# Designing a nanobody against a Corallococcus YwqK family antitoxin

The target was a toxin-antitoxin system YwqK family antitoxin from Corallococcus, possibly a single domain of it.

Target sequence: MQRVQFDDLMVGDDQLMFWGDRPFSGVAFELFPNGRLAIETGYAEGLMEGGSRTWSELGVVVEEVQHWGGVRHGPSRSWDEEGRLRVEAVYEYGILVAEQRWSESGEKEGGWRMGPDDKLFRMLELNRARFGGRAPPV

Starting nanobody, numbered sequentially along the chain: QVQLVESGGGLVQAGGSLRLSCAASGFTFPIFLMAWYRQAPGKEREWVAAIYGLSGTIKYADSVKGRFTISRDNAKNTVYLQMNSLKPEDTAVYYCYVLGFSSYWGQGTQVTVSA

Backbone model:
């Protein structure tokens, strides 16, 4: 599995990320100016796929996300720098479909779930129909 | 949800300049690759310029090197494309593109360069 710095990849006309003349498969990473790891993201055939993890400058994991086909797909979580869970969400085909937030004290704050009246509901249903046999289960 | 809004397109004579802007919302820090693409009538969309993630590494397509400058204002979540010495072949719809944990497109802004 190749592990490369993100800015060594080239974005192509088709928005795939390339390592040399081939679509990248492996892990791309980025560093903060202080040299600490900031982001790691999995790629398959030039598109984000699998896990991605983001850190603060202090080295604390602040976000974890799943991708398929270059977009968010599956669960995601974010934390503050004290390690407290602040957001838990589910994406499908790049679309936020559910979200739960927590306060600094751990109290639930305004959960949300996609419904028929939401702007992106129709697009979500189209993507489910188009990709549901190929995408990882959510 | 991430949203991208391009502006600054217009009609300009060859040799002139335009500055495109792309305002982004829905994310909190400058860790994304930001790029400009363009599509001329009857042509496929092509990459123009990119500014990479946290490093800020900048790359240009050969056809625009020395004439176009990409830049980013992280405080405003905005990427710019300064286009100088414009040519009729630069006529296209210009699209803002952001890649981070997901990919996002703007709706585009028309640039027309008259002879």
């Amino acid at each position: 599995m190749q592990r490369v710095q993100f800015d060594d990849l080239m974005v192509g006309d088709d928005q795939l990320m390339f390592w040399g003349d081939r679509p990248f498969s492996g892990v791309a990473f980025e560093l903060f100016p202080n040299g600490r790891l900031a982001i790691e993201t999995g790629y398959a055939e030039g598109l984000m796929e699998g896990g991605s993890r983001t850190w603060s400058e202090l080295g604390v994991v602040v976000e974890e996300v799943q991708h398929w086909g270059g977009v968010r797909h599956g669960p995601s979580r974010s934390w503050d720098e004290e390690g407290r869970l602040r957001v838990e969400a589910v994406y499908e085909y790049g679309i936020l479909v559910a979200e739960q937030r927590w306060s600094e004290s751990g109290e639930k704050e305004g959960g949300w779930r996609m419904g028929p009246d939401d702007k992106l509901f129709r697009m979500l249903e189209l993507n489910r129909a188009r990709f549901g046999g190929r995408a990882p289960p959510v | 949800q991430v949203q991208l809004v391009e502006s600054g397109g217009g009609l300009v004579q060859a040799g002139g300049s335009l500055r495109l802007s792309c305002a982004a919302s829905g994310f909190t820090f400058p860790i994304f690759l930001m790029a400009w693409y363009r599509q001329a009538p009857g042509k496929e969309r092509e990459w123009v310029a990119a500014i990479y993630g946290l490093s800020g590494t900048i790359k240009y397509a050969d056809s625009v090197k020395g004439r176009f400058t990409i830049s980013r204002d992280n405080a405003k979540n905005t990427v710019y494309l300064q286009m100088n010495s414009l040519k009729p072949e630069d006529t296209a719809v210009y699209y803002c593109y952001v890649l981070g944990f997901s990919s996002y497109w703007g709706q585009g802004t028309q640039v027309t360069v008259s002879a």

Every structure and binding outcome here came from computation, not from experiment.

## Contacts around the target's Phe6, Gln15 and Met17

With L33W/Y97E, predicted binding dropped sharply from that of the starting nanobody, the first reference. The binder's Leu33 in CDR1 had rested against the target's Phe6, and Tyr97 in CDR3 against the target's Gln15. The variant could not be placed reliably, so the added bulk and the new charge could not be judged separately.

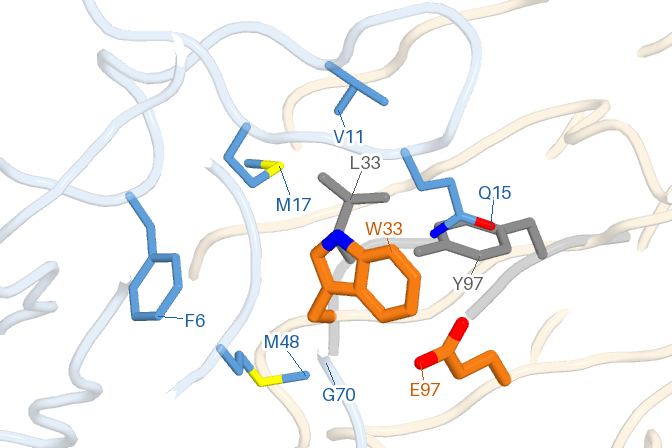
L33W/Y97E near the target's Phe6 and Gln15, with old side chains in gray, new ones in orange and target residues in blue. Only one of the repeated predictions is pictured each time, with dashes for its possible hydrogen bonds; the text follows the consensus of the predictions, so the two can differ.

Introducing Y52M/F101L gave much looser predicted binding. The binder's Tyr52 in CDR2 had lain against the target's Phe6, Asp7 and Leu9 and hydrogen-bonded to the Leu9 backbone, while Phe101 in CDR3 met the target's Arg72. Methionine has no hydroxyl to offer that backbone, but both rings went at once and no dependable pose emerged.

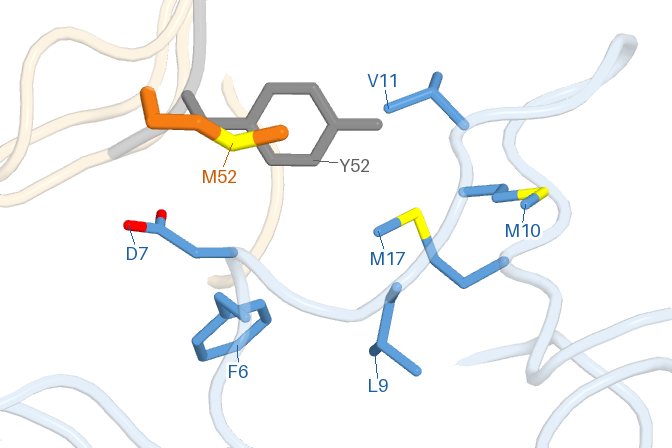
Y52M beside the target's Phe6, Asp7 and Leu9.

The L99M/S102R variant, in CDR3, was predicted to perform better than the reference and replaced it. The binder's Met99 kept leucine's contacts with the target's Met17 and Met48 but left Phe6. In CDR1, Phe32 gained the target's Phe6 and Ile39, and Pro30 gained the target's Thr54. The binder's Arg102 lay against the target's Arg72, an unpromising pairing of like charges, so the benefit may have come from the rearranged packing.

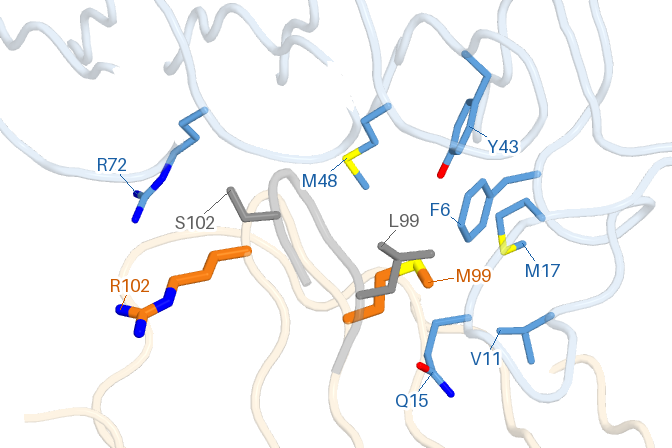
L99M/S102R with the target's Phe6, Met17, Met48 and Arg72.

## CDR2 at the target's Asp7, and the neighbouring loops

The binder bearing F32G/S55L/Y97K was predicted to stick far worse than the reference. Glycine removed the ring that had touched the target's Phe6, Ile39 and Met48. Leucine removed the CDR2 hydroxyl at the target's Asp7, and lysine replaced the ring against the target's Gln15. Any of these could have mattered, and the modelled complex was too uncertain to say which.

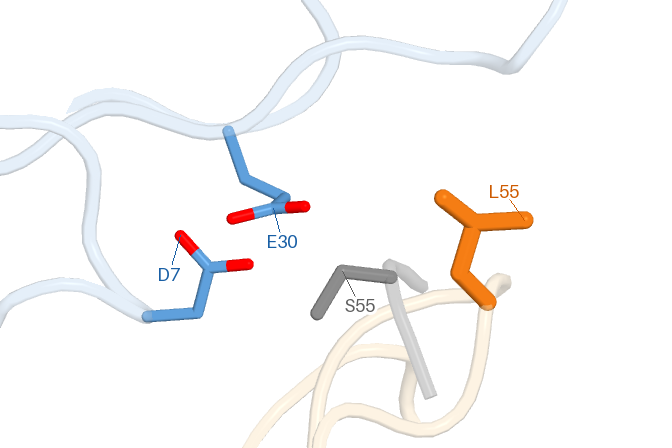
S55L near the target's Asp7 and Glu30, with the variant laid onto the earlier design's pose.

Predicted binding also fell steeply with L33M/S55L/Y97R, again without a trustworthy pose. In the reference, the binder's Leu33 sat against the target's Phe6, Val11 and Met17. Methionine kept that position hydrophobic, but the design also gave up the Ser55 hydroxyl and the Tyr97 ring, leaving the cause open.

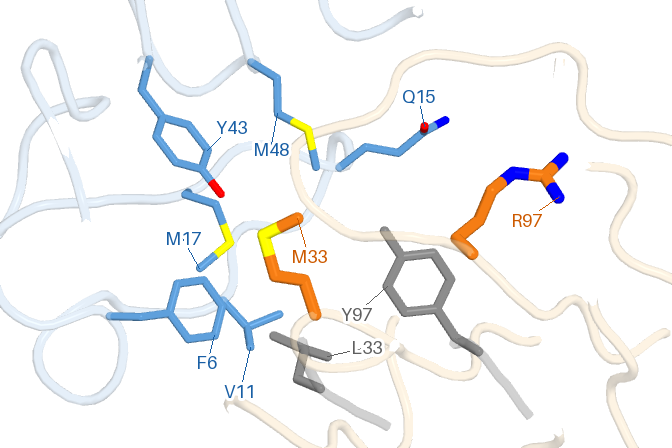
L33M/Y97R near the target's Phe6, Val11, Gln15 and Met17.

Introducing M99L alone loosened predicted binding greatly. The restored leucine regained the target's Phe6 but lost Met17, and the pose shifted. The binder's Phe32 came away from the target's Phe6 and Met48, and Pro30 from the target's Thr54. This isolated methionine's contribution: its flexible, unbranched chain probably reached Met17 while leaving room for CDR1 to settle.

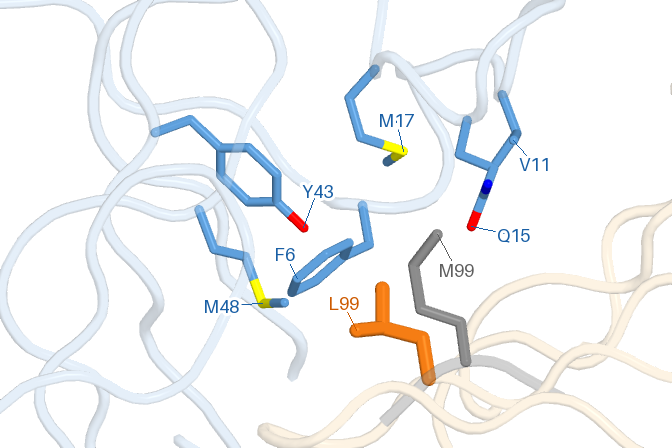
M99L among the target's Phe6, Met17 and Met48.

The F29Y/G100R/R102L variant performed far worse than the reference in the prediction. The binder's Tyr29 in CDR1 met the target's Val62, Arg100 in CDR3 formed a salt bridge with the target's Glu63, and Leu102 lay against the target's Arg72 without the charge repulsion. However, the binder's Leu33 lost the target's Phe6 and Met17, and Pro30 lost the target's Thr54. Disturbed hydrophobic packing may have outweighed the attractive new contacts.

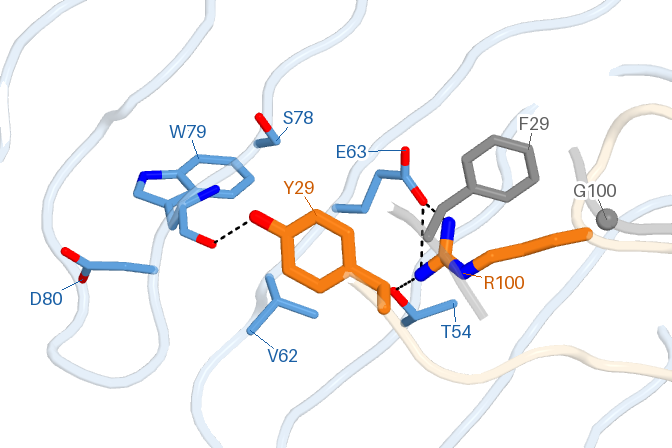
F29Y/G100R near the target's Val62 and Glu63.

The binder bearing S55T was expected to stick much less well than the reference. Its Ser55 had nestled against the target's Asp7 and hydrogen-bonded to it, with a further bond from its backbone to the target's Glu30. Threonine keeps the hydroxyl, so its extra methyl may have crowded the site or strained the loop, though there was no reliable pose to confirm this.

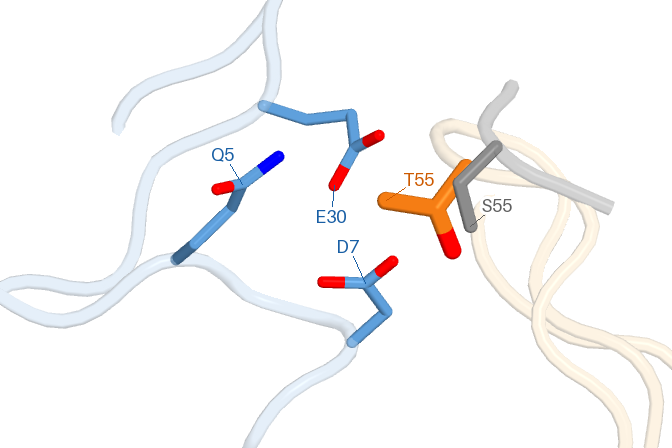
S55T near the target's Asp7 and Glu30, with the variant laid onto the earlier design's pose.

Given S55G, predicted binding dropped sharply too. Glycine lost the bond to the target's Asp7 and only grazed Glu30. The pose moved, pulling the binder's Tyr52 off the target's Asp7 and the framework's Trp47 off the target's Met10. Taken with leucine and threonine, this suggested that position 55 needed both a hydroxyl and a small, unbranched side chain.

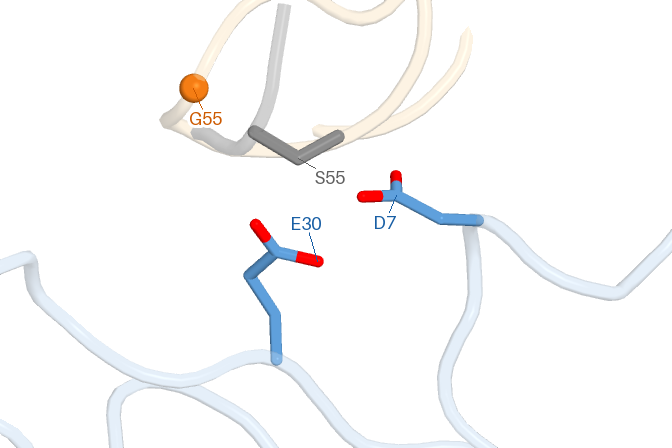
S55G beside the target's Asp7 and Glu30.

## CDR1 and CDR3 around the target's Ile39, Glu63 and Arg72

Introducing F29S tightened predicted binding, and this design became the reference. The binder's Phe29 had only brushed the target's Glu63, whereas serine hydrogen-bonded to it. A small hydroxyl-bearing residue probably suited that carboxylate better than a ring that contributed little contact.

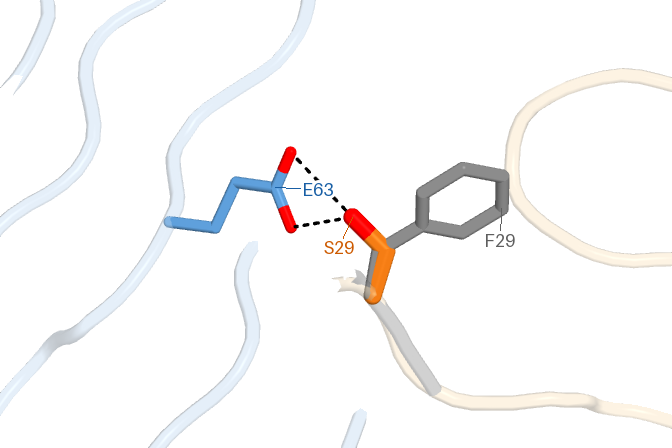
F29S beside the target's Glu63.

The F32S/Y97R variant was predicted to perform worse than the reference. The binder's Ser32 still touched the target's Phe6 and added a hydrogen bond to Glu30, but gave up Ile39 and Met48. The binder's Arg97 stayed against the target's Gln15, although the framework's Tyr37 no longer rested there. The new polar bond seemed a poor trade for the lost packing, but either mutation could have been responsible.

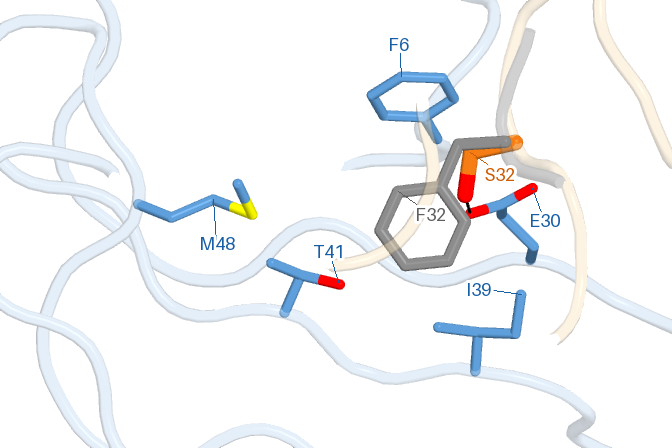
F32S with the target's Phe6, Glu30, Ile39 and Met48.

The binder bearing G100R was predicted to stick about as well as the reference, which stayed in place. Where glycine had skimmed the target's Met48, arginine made a salt bridge with the target's Glu63, but the binder's Ser29 lost its bond to that same glutamate. One partner apparently displaced the other for no net gain.

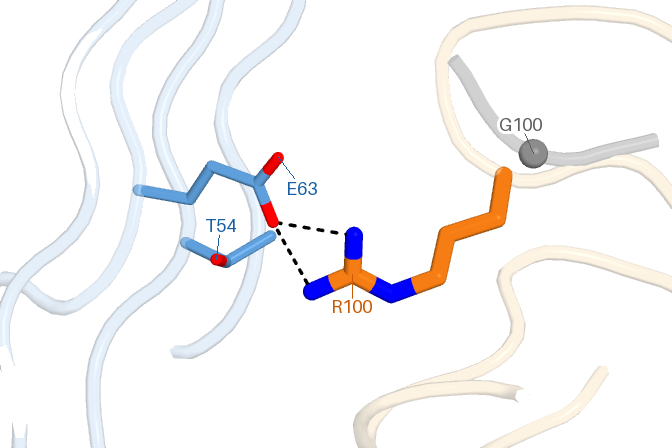
G100R near the target's Thr54 and Glu63.

With F32L/G100S/R102S, predicted binding rose, and all three mutations entered the reference. The binder's Leu32 kept the target's Phe6 and Ile39 while releasing Met48, which Ser100 only grazed. Back to serine, the binder's position 102 hydrogen-bonded to the target's Arg72 instead of confronting it with a positive charge, and Ser29 gained a bond to Arg72 as well. Better chemistry around that arginine was a plausible explanation, though no mutation was tested alone.

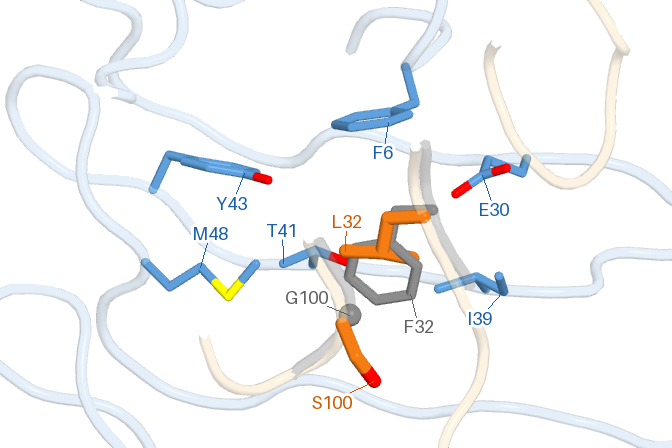
F32L/G100S near the target's Phe6, Ile39 and Met48.

Introducing S100T left predicted binding steady, and serine was kept. Like serine, the threonine made only glancing contact with the target's Met48, so its extra methyl apparently had little to gain or disturb.

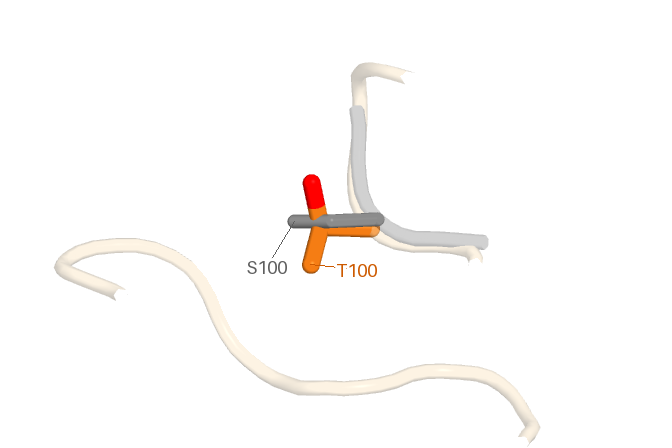
S100T, with no target residue close enough to be drawn.

The A50G/Y97L/F101L variant fell short of the reference in predicted binding. In CDR2, Gly50 lost alanine's faint contact with the target's Val11. The binder's Leu97 scarcely reached the target's Gln15, and Tyr37 lost its hold there too. The binder's Phe101 had by now settled among the target's Ile39, Ser52, Glu63, Val65 and His67, and leucine no longer reached Ile39 or Ser52. The smaller side chains probably left the interface underfilled, though their individual shares were unclear.

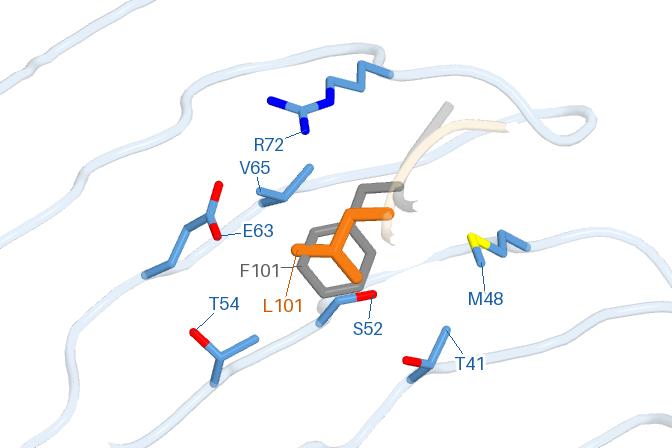
F101L among the target's Ser52, Glu63 and Val65.

The binder bearing T28E in CDR1 was predicted to stick about as well as the reference, and the mutation was not retained. Threonine had been just within reach of the target's Glu63, while glutamate formed a salt bridge with the target's Arg101. Such a pair can gain little if water competes for both charges, which may have been the case here.

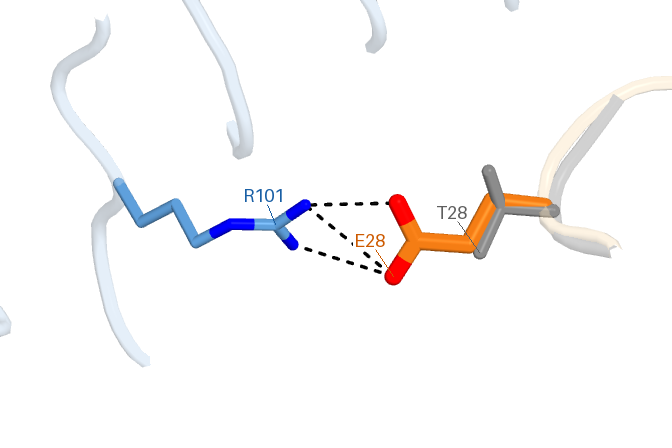
T28E beside the target's Arg101.

Given L32W, predicted binding dropped. The binder's tryptophan kept the target's Phe6 and Ile39 and added Thr41 and Met48, but Ser29 lost its bond to the target's Arg72. The large ring may have nudged CDR1 out of its best position, so broader contact did not mean a better fit.

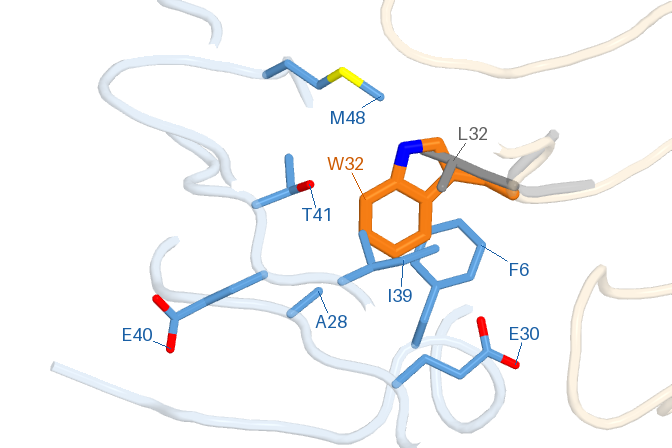
L32W among the target's Phe6, Ile39, Thr41 and Met48.

Introducing P30N produced no clear change in predicted binding, so proline stayed. The binder's asparagine kept the target's Ile39 but lost Thr54, while Leu54 in CDR2 gained contact with that isoleucine. These small changes may have balanced out.

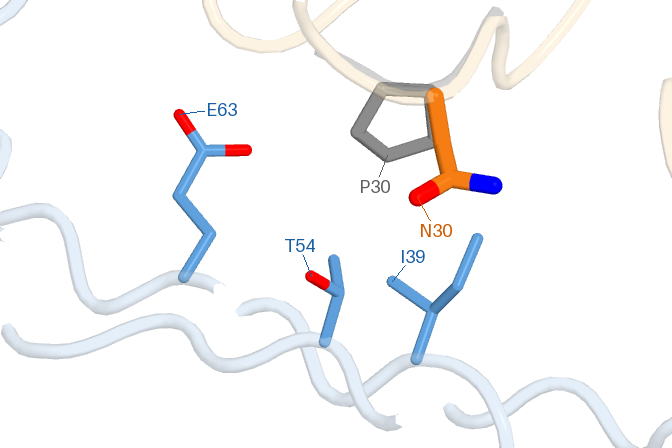
P30N near the target's Ile39 and Thr54.

## The whole interface

The best design was the reference established by F32L/G100S/R102S. It differed from the start by F29S/F32L/L99M/G100S, had a confidently modelled interface, and was predicted to bind far better than the starting nanobody.

Its sequence: QVQLVESGGGLVQAGGSLRLSCAASGFTSPILLMAWYRQAPGKEREWVAAIYGLSGTIKYADSVKGRFTISRDNAKNTVYLQMNSLKPEDTAVYYCYVMSFSSYWGQGTQVTVSA

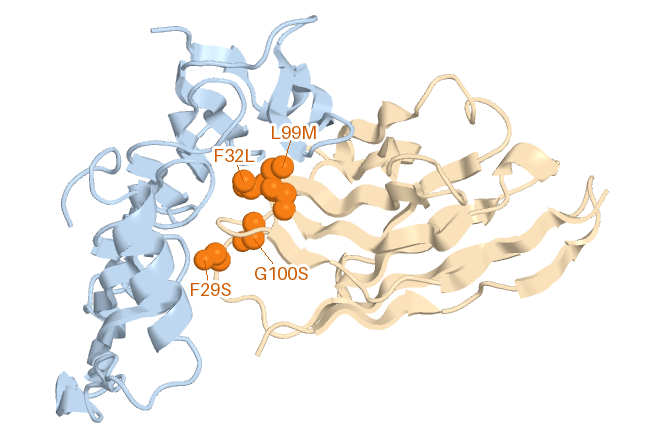
The final complex, with the target in pale blue, the binder in pale orange and side chains that differ from the start as orange spheres.

The predictions favored a closely fitted hydrophobic centre, with the binder's Met99 against the target's Met17 and Met48, a medium-sized hydrophobic residue such as Leu32 against the target's Phe6 and Ile39, and Leu33 against the target's Phe6 and Val11. The best design also kept aromatic rings at Tyr52, Tyr97 and Phe101, although these were only ever replaced alongside other mutations. Its framework residues Tyr37, Trp47 and Trp105 lay along the target's stretch from Met10 to Gln15, but were never varied.

Around that centre, the predictions favored small hydroxyl side chains facing the target's charges: the binder's Ser55 at Asp7, supported by Thr57 and Lys59, its Ser29 at Glu63 and Arg72, and probably its Ser102 at Arg72. Binder positions 28, 30 and 100 tolerated the single mutations tried, and new salt bridges brought no clear predicted gain. The changes to avoid in the binder were replacing Ser55, returning to leucine at 99, and putting tryptophan, or probably a very small residue, at 32.